# Nanobody replacements against bacterial ATP phosphoribosyltransferase

The starting design was a 125-residue nanobody modelled against bacterial ATP phosphoribosyltransferase. Every structure and binding outcome here was computed rather than measured.

Target sequence: MKKNLSIALPTGRLLKKIVELLKEKGILEEDYEKLSKSRKLIFERNGFRLILAKPFDIPIYVSRRAADLGIAGNDVIWERKEDVYEIADLGIGKCELVLAAPADKGLSFEKELLWGKKLGTKYPKIAEDFLNYQGIQMDIVKLYGSVEIAPLVNLVDVILDLKETGRTLKENNLVIIKTIAQVSARLIVNPVCYKNRTNEILEIASLLEGSETN

Starting nanobody: EVQLLESGGGLVQPGGSLRLSCAASGRTSRIRAMGWFRQAPGKGREFVATIFLSYFRMYYGDSVKGRFTISRDNSKNTAYLQMNSLRAEDTAVYYCAANPVLSTSSDQESEYAYWGQGTQVTVSS

This is the structural model for those sequences.
Amino acid sequence: MKKNLSIALPTGRLLKKIVELLKEKGILEEDYEKLSKSRKLIFERNGFRLILAKPFDIPIYVSRRAADLGIAGNDVIWERKEDVYEIADLGIGKCELVLAAPADKGLSFEKELLWGKKLGTKYPKIAEDFLNYQGIQMDIVKLYGSVEIAPLVNLVDVILDLKETGRTLKENNLVIIKTIAQVSARLIVNPVCYKNRTNEILEIASLLEGSETN
Amino acid sequence: EVQLLESGGGLVQPGGSLRLSCAASGRTSRIRAMGWFRQAPGKGREFVATIFLSYFRMYYGDSVKGRFTISRDNSKNTAYLQMNSLRAEDTAVYYCAANPVLSTSSDQESEYAYWGQGTQVTVSS
Repeated sequence: MKKNLSIALPTGRLLKKIVELLKEKGILEEDYEKLSKSRKLIFERNGFRLILAKPFDIPIYVSRRAADLGIAGNDVIWERKEDVYEIADLGIGKCELVLAAPADKGLSFEKELLWGKKLGTKYPKIAEDFLNYQGIQMDIVKLYGSVEIAPLVNLVDVILDLKETGRTLKENNLVIIKTIAQVSARLIVNPVCYKNRTNEILEIASLLEGSETN
Repeated sequence: EVQLLESGGGLVQPGGSLRLSCAASGRTSRIRAMGWFRQAPGKGREFVATIFLSYFRMYYGDSVKGRFTISRDNSKNTAYLQMNSLRAEDTAVYYCAANPVLSTSSDQESEYAYWGQGTQVTVSS
């Protein structure tokens, strides 16, 4: 006898496309518009319990098993470092994590140019992981927002931030010196749930896996 | 099913280097992490290193930090272990392992679903 699996879904910009995917795959029946007008944050559909939560909270909902499964950007998952398993890439909300610097500073992605420089970001854990992988030592400065302003006022030398189109970077005279990761919505699962219901979880992962190439 | 094939083992003198390779085949789209364990005669398996295939996170056992480097080539579904400054205590059968999930417990052998047959590394004068 199995209980209904719960899925934490992120509010905000990704929700519409996630709902469209879930409807396509038979997990939801209603359109985003109907769902967005509802005041319910928890509801049941087609054998699933669906929970709406803020994106940055999704990993802790899953790690503490307030939800069995969750959908969140891998930037959030990697930065939060909650005890969860990432099991599928939905291919939704694609963007990039990049290093960028002021165009007039002559910085490039070279270890000797970056060594000891200040790196501003809202993702200090990802920055630390990346720099360790590259063998580069930089002073990481945690910022809560408006990261693109920091190099312009000489708070930092380089930033690590999300780039979707690059327009904000260009308008602030920042150039990309390195693309460090691809970002998209991912499916995560509670480790205990995965171990207890492995085949069922992997089937859901396969159902929601996005197209890798066209 | 996923199959793992190790190569690159052999006999080397102390202070020497070897590079191990682990090629994955079969249902490789499910693999999220690859790693290495080793087993010396009369001992249990010891964690050596692991690498996430979609992220730049690596873990190393304390006994190999600074001497071994794990890397990957996703286009070939292959992980590599560069072993430098080899010592006699590094003598062991080295096993490639693969995990279908990204897990914070990557140093635990129980988290790995797929295993290779092993390759012998012998460090001897």

Numbering is sequential along each chain, not by an antibody scheme. In CDR2, the binder's Y55, F56 and M58 covered a largely aromatic target patch including W78, F130 and Y133. CDR3 lay along the target strand carrying Y85, E86 and I87, while R30 and R32 of CDR1 reached target S206 and E209. All replacements were made in the binder.

## V101P/L102P

This candidate was predicted to bind less strongly than the starting design, which remained the current lead. V101 had rested against target Y85, I87 and Y194, and L102 against E86. The candidate could not be placed reliably, perhaps because consecutive prolines, rigid and lacking backbone NH groups, fit poorly beside a strand.

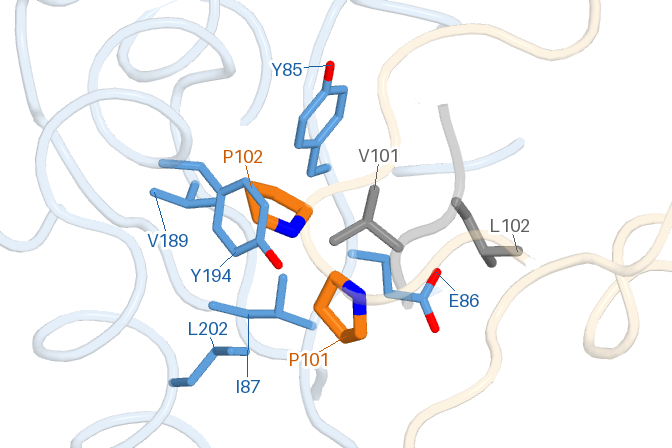
V101P/L102P laid onto the earlier pose near target Y85, E86 and I87, with old side chains gray, new ones orange and target residues blue. In every panel, a dashed line is a polar contact in that particular model; the description keeps to bonds found in a majority of the models.

## Y55F/F56L

Built from the current lead, this candidate was the weaker predicted binder. Y55 had touched target W78 and hydrogen-bonded to D129, while F56 contacted D129, F130, Y133 and I180. No dependable pose emerged. Losing the hydroxyl at 55 or the ring at 56 may have contributed.

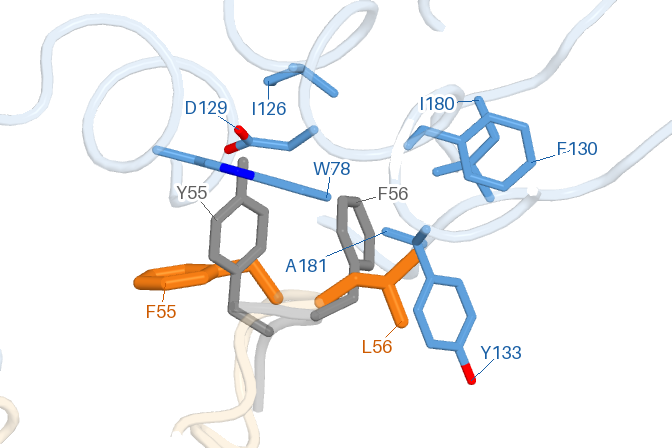
Y55F/F56L beside target W78, D129, F130 and Y133.

## R57K/V101I

R57K/V101I appeared beneficial to predicted binding and became the current lead. Lysine kept the salt bridge to target D129 without arginine's close approach to the like-charged K81. The larger isoleucine retained target Y85, I87 and Y194, and binder Y55 gained contact with target I126. Reduced repulsion or fuller packing could explain the gain.

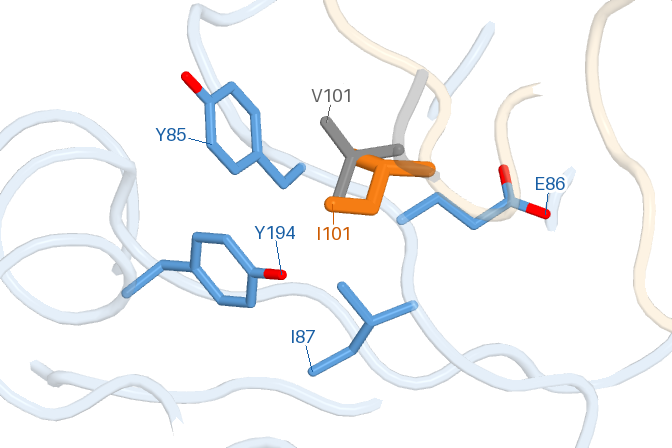
V101I beside target Y85, I87 and Y194.

## F56P/Q108K

Adding F56P/Q108K was expected to tighten binding, and both were carried forward. Proline gave up target I126 and D129 but kept the hydrophobic F130, Y133 and I180, possibly while stiffening CDR2. Neither glutamine nor lysine at CDR3 position 108 made a lasting contact at this stage.

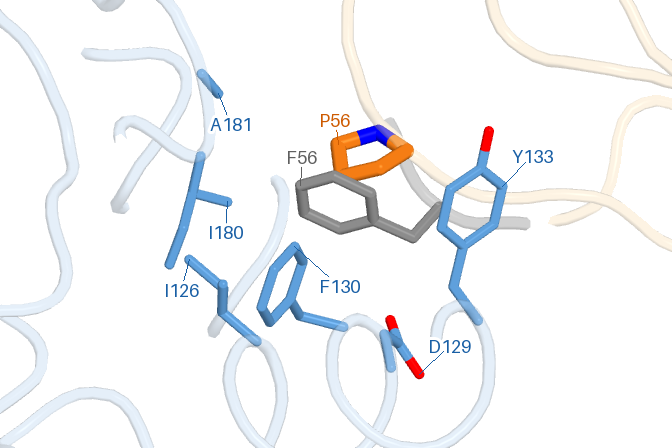
F56P beside target F130, Y133 and I180.

## S54I/P56G

Carrying S54I/P56G, the binder formed a far weaker predicted interaction than the current lead, with no trustworthy pose. S54 in CDR2 had only grazed target A181 and R186. Glycine removed the ring that met target F130, Y133 and I180 and probably loosened the loop, though isoleucine's bulk could also have interfered.

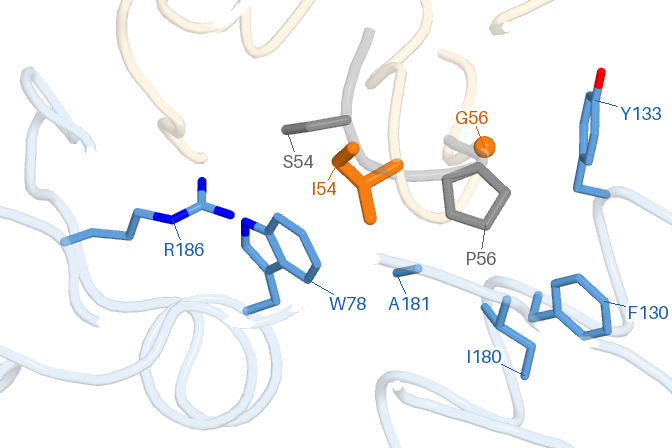
S54I/P56G near target F130, Y133, I180 and R186.

## R32F/T104D

The prediction marked R32F/T104D as probably a much worse binder, and its placement was uncertain. R32 had touched target A88 and formed a salt bridge with E209, which phenylalanine cannot do. T104 had hydrogen-bonded to the backbone of target E82, in an acidic loop that might repel aspartate.

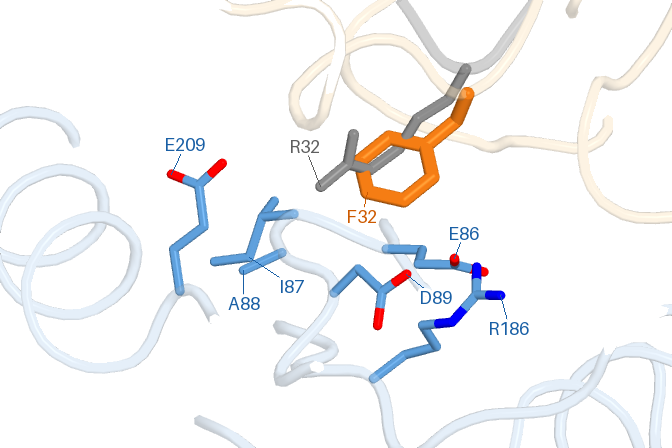
R32F near target A88, D89 and E209.

## R32V/P56F

This candidate was computed to bind less strongly than the current lead. Valine lost arginine's contacts with target A88 and E209. Phenylalanine kept proline's partners and added target D129, but the extra contact did not rescue the pair.

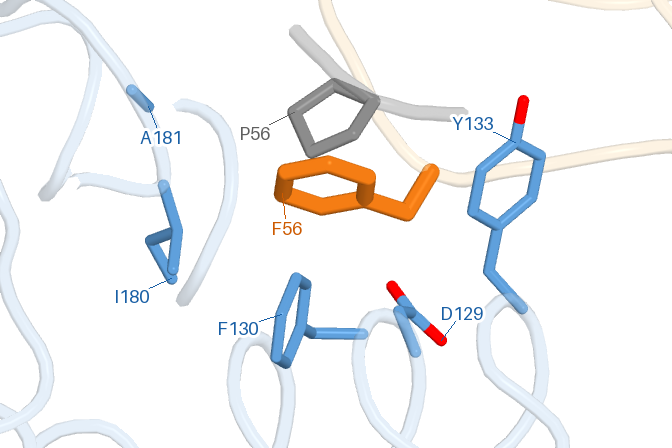
P56F beside target D129, F130, Y133 and I180.

## R30G/S105K

Made from the current lead, R30G/S105K was the stronger predicted binder and took its place. Neither position 30 in CDR1 nor 105 in CDR3 engaged the target consistently, before or after, so the contacts did not explain the gain.

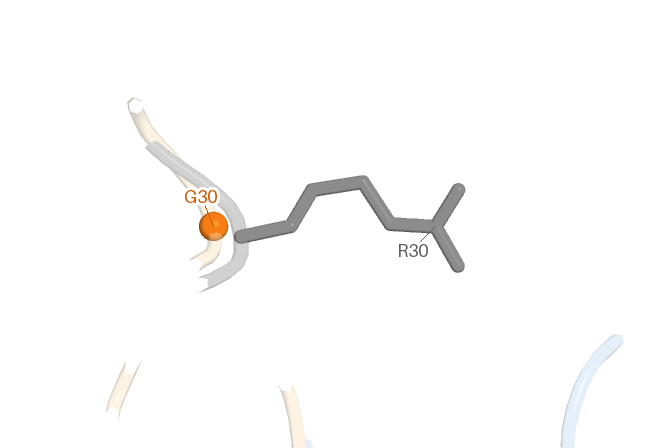
R30G, with no target residue close enough to draw.

## I31L/T104L

I31L/T104L appeared strongly detrimental to predicted binding. Position 31 in CDR1 had no stable target contact with either side chain. At 104, leucine traded a hydrogen bond to target D83 for packing against K81. Binder K57 gained a salt bridge to target D129 but left W78, and binder Y55 lost its packing on target E86.

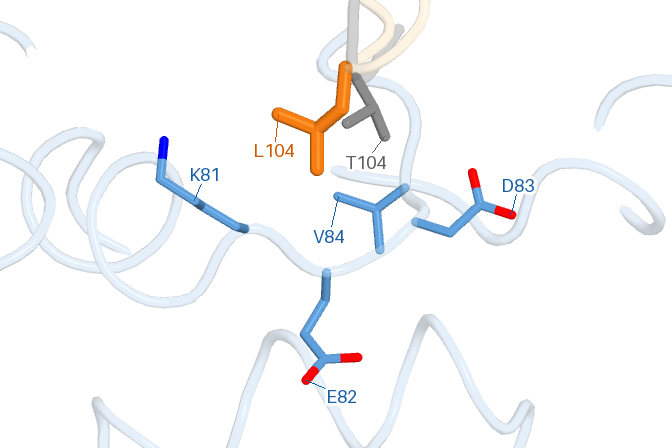
T104L beside target K81, E82, D83 and V84.

## S103A/T104L

Adding S103A/T104L was expected to leave binding about the same, and the current lead stayed. Alanine rested on target Y85 as serine had. L104 again exchanged target D83 for K81, and binder K57 shifted from target W78 to D129. Leucine was thus tolerable here, suggesting that I31L drove the previous loss or that S103A compensated.

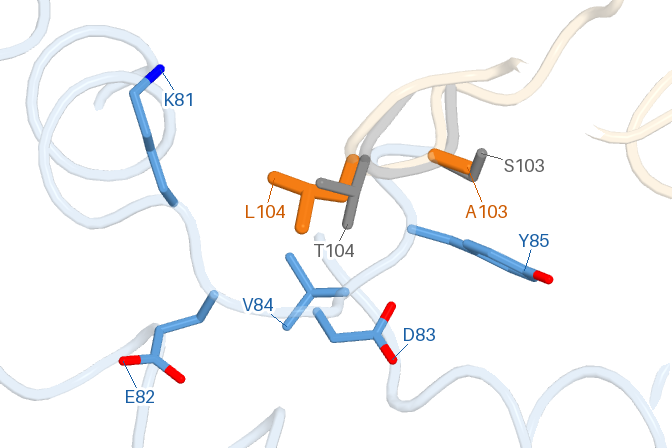
S103A/T104L beside target K81, D83 and Y85.

## S54R/P100K

With S54R/P100K, the modelled interaction was stronger, giving a new current lead. S54 had skimmed target A181 and R186, and P100 in CDR3 had brushed E86; neither new side chain held a contact. The benefit may have been indirect: binder I51 gained packing on target Y133, P56 gained packing on I180, and Y55 gained a hydrogen bond to N74.

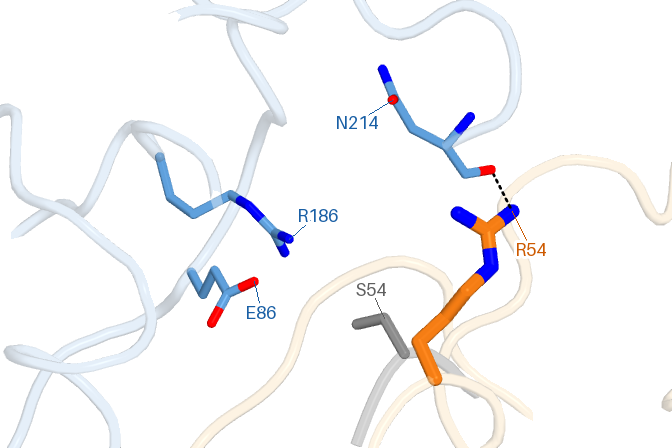
S54R near target E86, R186 and N214.

## Y55N/M58F

Y55N/M58F was predicted to be a much poorer binder than the current lead. Asparagine kept the hydrogen bond to target N74 but lost tyrosine's bonds to E86 and R186 and its packing on N74 and W78. F58 met target Y133 as methionine had, yet binder I51 lost Y133, and P56 lost both Y133 and F130. New salt bridges from binder R54 to target D89 and E212 apparently could not offset this retreat from the aromatic patch.

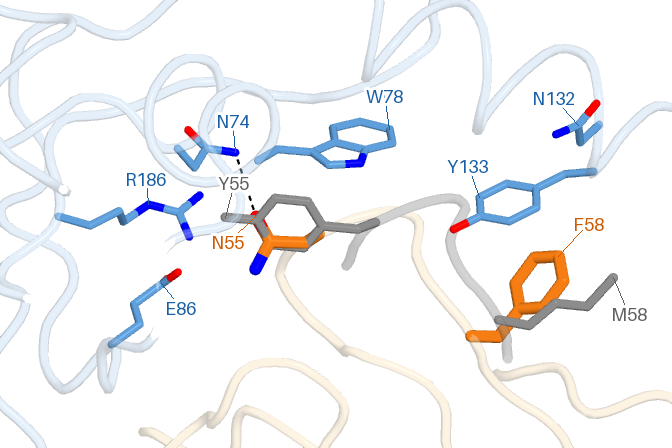
Y55N/M58F beside target N74, W78, E86 and Y133.

## P56F/T104R

This candidate was modelled as binding far less strongly than the current lead. Phenylalanine kept target F130, Y133 and I180 but lost proline's contact with W78. Arginine lay along target K81, E82 and D83 without threonine's hydrogen bond to the E82 backbone. Binder I51, Y55 and K57 lost contacts with target Y133, N74 and D129, respectively, suggesting that added bulk displaced CDR2.

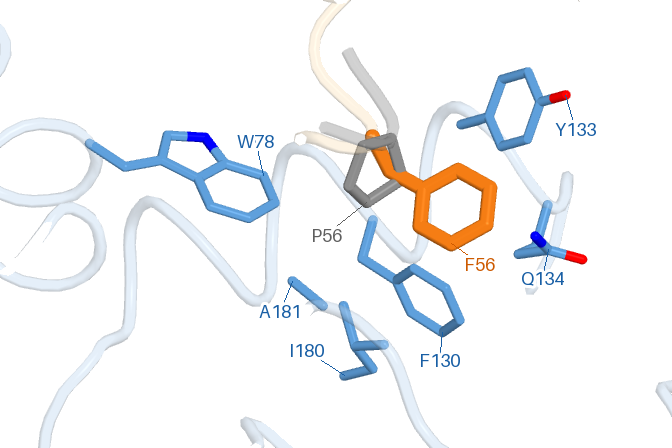
P56F beside target W78, F130, Y133 and I180.

## R32K/M58P

Derived from the current lead, R32K/M58P was by far the weaker predicted binder and had no reliable pose. R32 had paired with target E209, and M58 had lain against Y133. Lysine preserved the charge with less reach, while proline may have distorted the backbone.

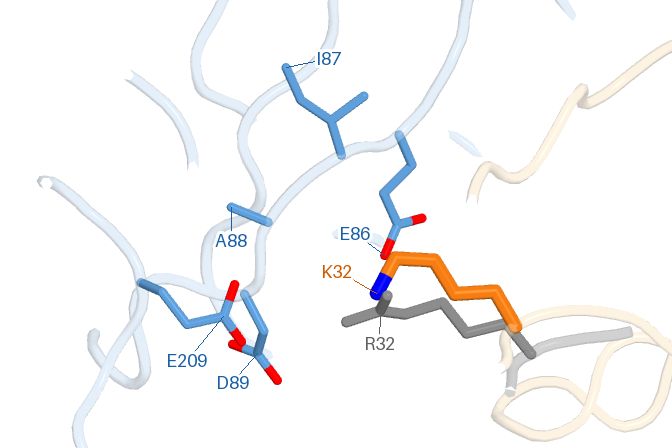
R32K near target E86, D89 and E209.

## S103A/E111D

S103A/E111D appeared to improve predicted binding and became the current lead. Alanine stayed against target Y85. E111 had by now only brushed that residue, whereas the shorter aspartate hydrogen-bonded to it, despite sitting near the like-charged target D83. Binder T104 gained hydrogen bonds to the target V84 backbone, and binder Y59 gained contact with target D129. These gains seemingly outweighed lost packing of binder Y55 and P56 on target N74 and I180.

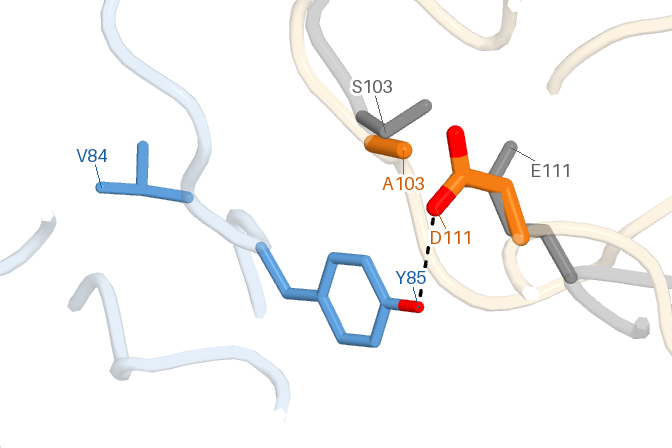
S103A/E111D beside target V84 and Y85.

## Y55K/P56D

Adding Y55K/P56D was expected to weaken binding greatly, and no credible pose was found. Y55 had hydrogen-bonded to target N74 and E86 and leaned on W78, while P56 nestled against W78, F130 and Y133. Charged side chains probably suited this aromatic surface poorly.

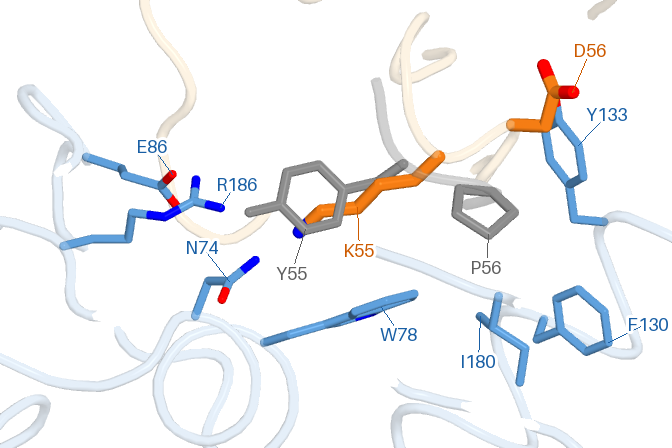
Y55K/P56D laid onto the earlier pose near target N74, W78, F130 and Y133.

## The resulting design

The best design combined R57K/V101I, F56P/Q108K, R30G/S105K, S54R/P100K and S103A/E111D. It was predicted to bind far better than the start, with a confidently modelled interface.

Final nanobody: EVQLLESGGGLVQPGGSLRLSCAASGRTSGIRAMGWFRQAPGKGREFVATIFLRYPKMYYGDSVKGRFTISRDNSKNTAYLQMNSLRAEDTAVYYCAANKILATKSDKESDYAYWGQGTQVTVSS

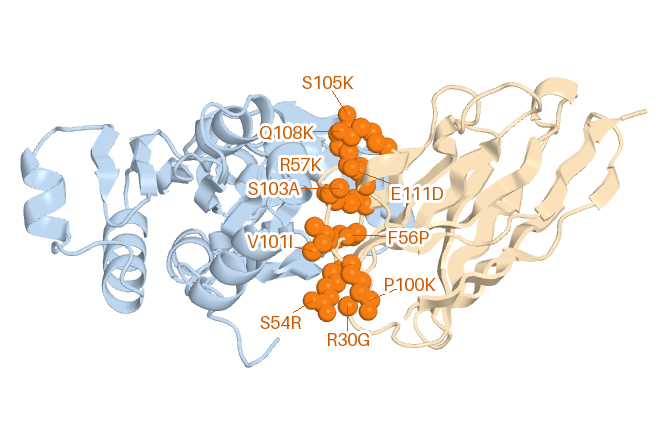
The whole final complex, with the target pale blue, the binder pale orange and side chains that differ from the start as orange spheres.

## What the predictions favored

Because replacements came in pairs, these preferences are inferences. On the target's W78, F130 and Y133 patch, the predictions favored nonpolar packing from binder I51, P56 and M58, with compact proline at 56. Tyrosine at binder position 55 supplied both a ring for target W78 and hydrogen bonding to N74 and E86. Binder K57 and Y59 covered target D129.

Along the target strand, the predictions favored hydrophobic I101 against target Y85 and Y194, small A103 against Y85, and hydrogen bonds from L102 and T104 to the target backbone. At the polar edge, binder K108 formed a salt bridge with target D83, binder D111 hydrogen-bonded to Y85, and binder S110 to Y85 and K195.

Predicted binding fell in every candidate that replaced Y55, P56 or M58, put a charge at 104, or placed prolines at 101 and 102. The same held for replacing R32, although it had no steady contact in the final model. The predictions favored preserving the aromatic packing and strand contacts, even over gaining salt bridges elsewhere.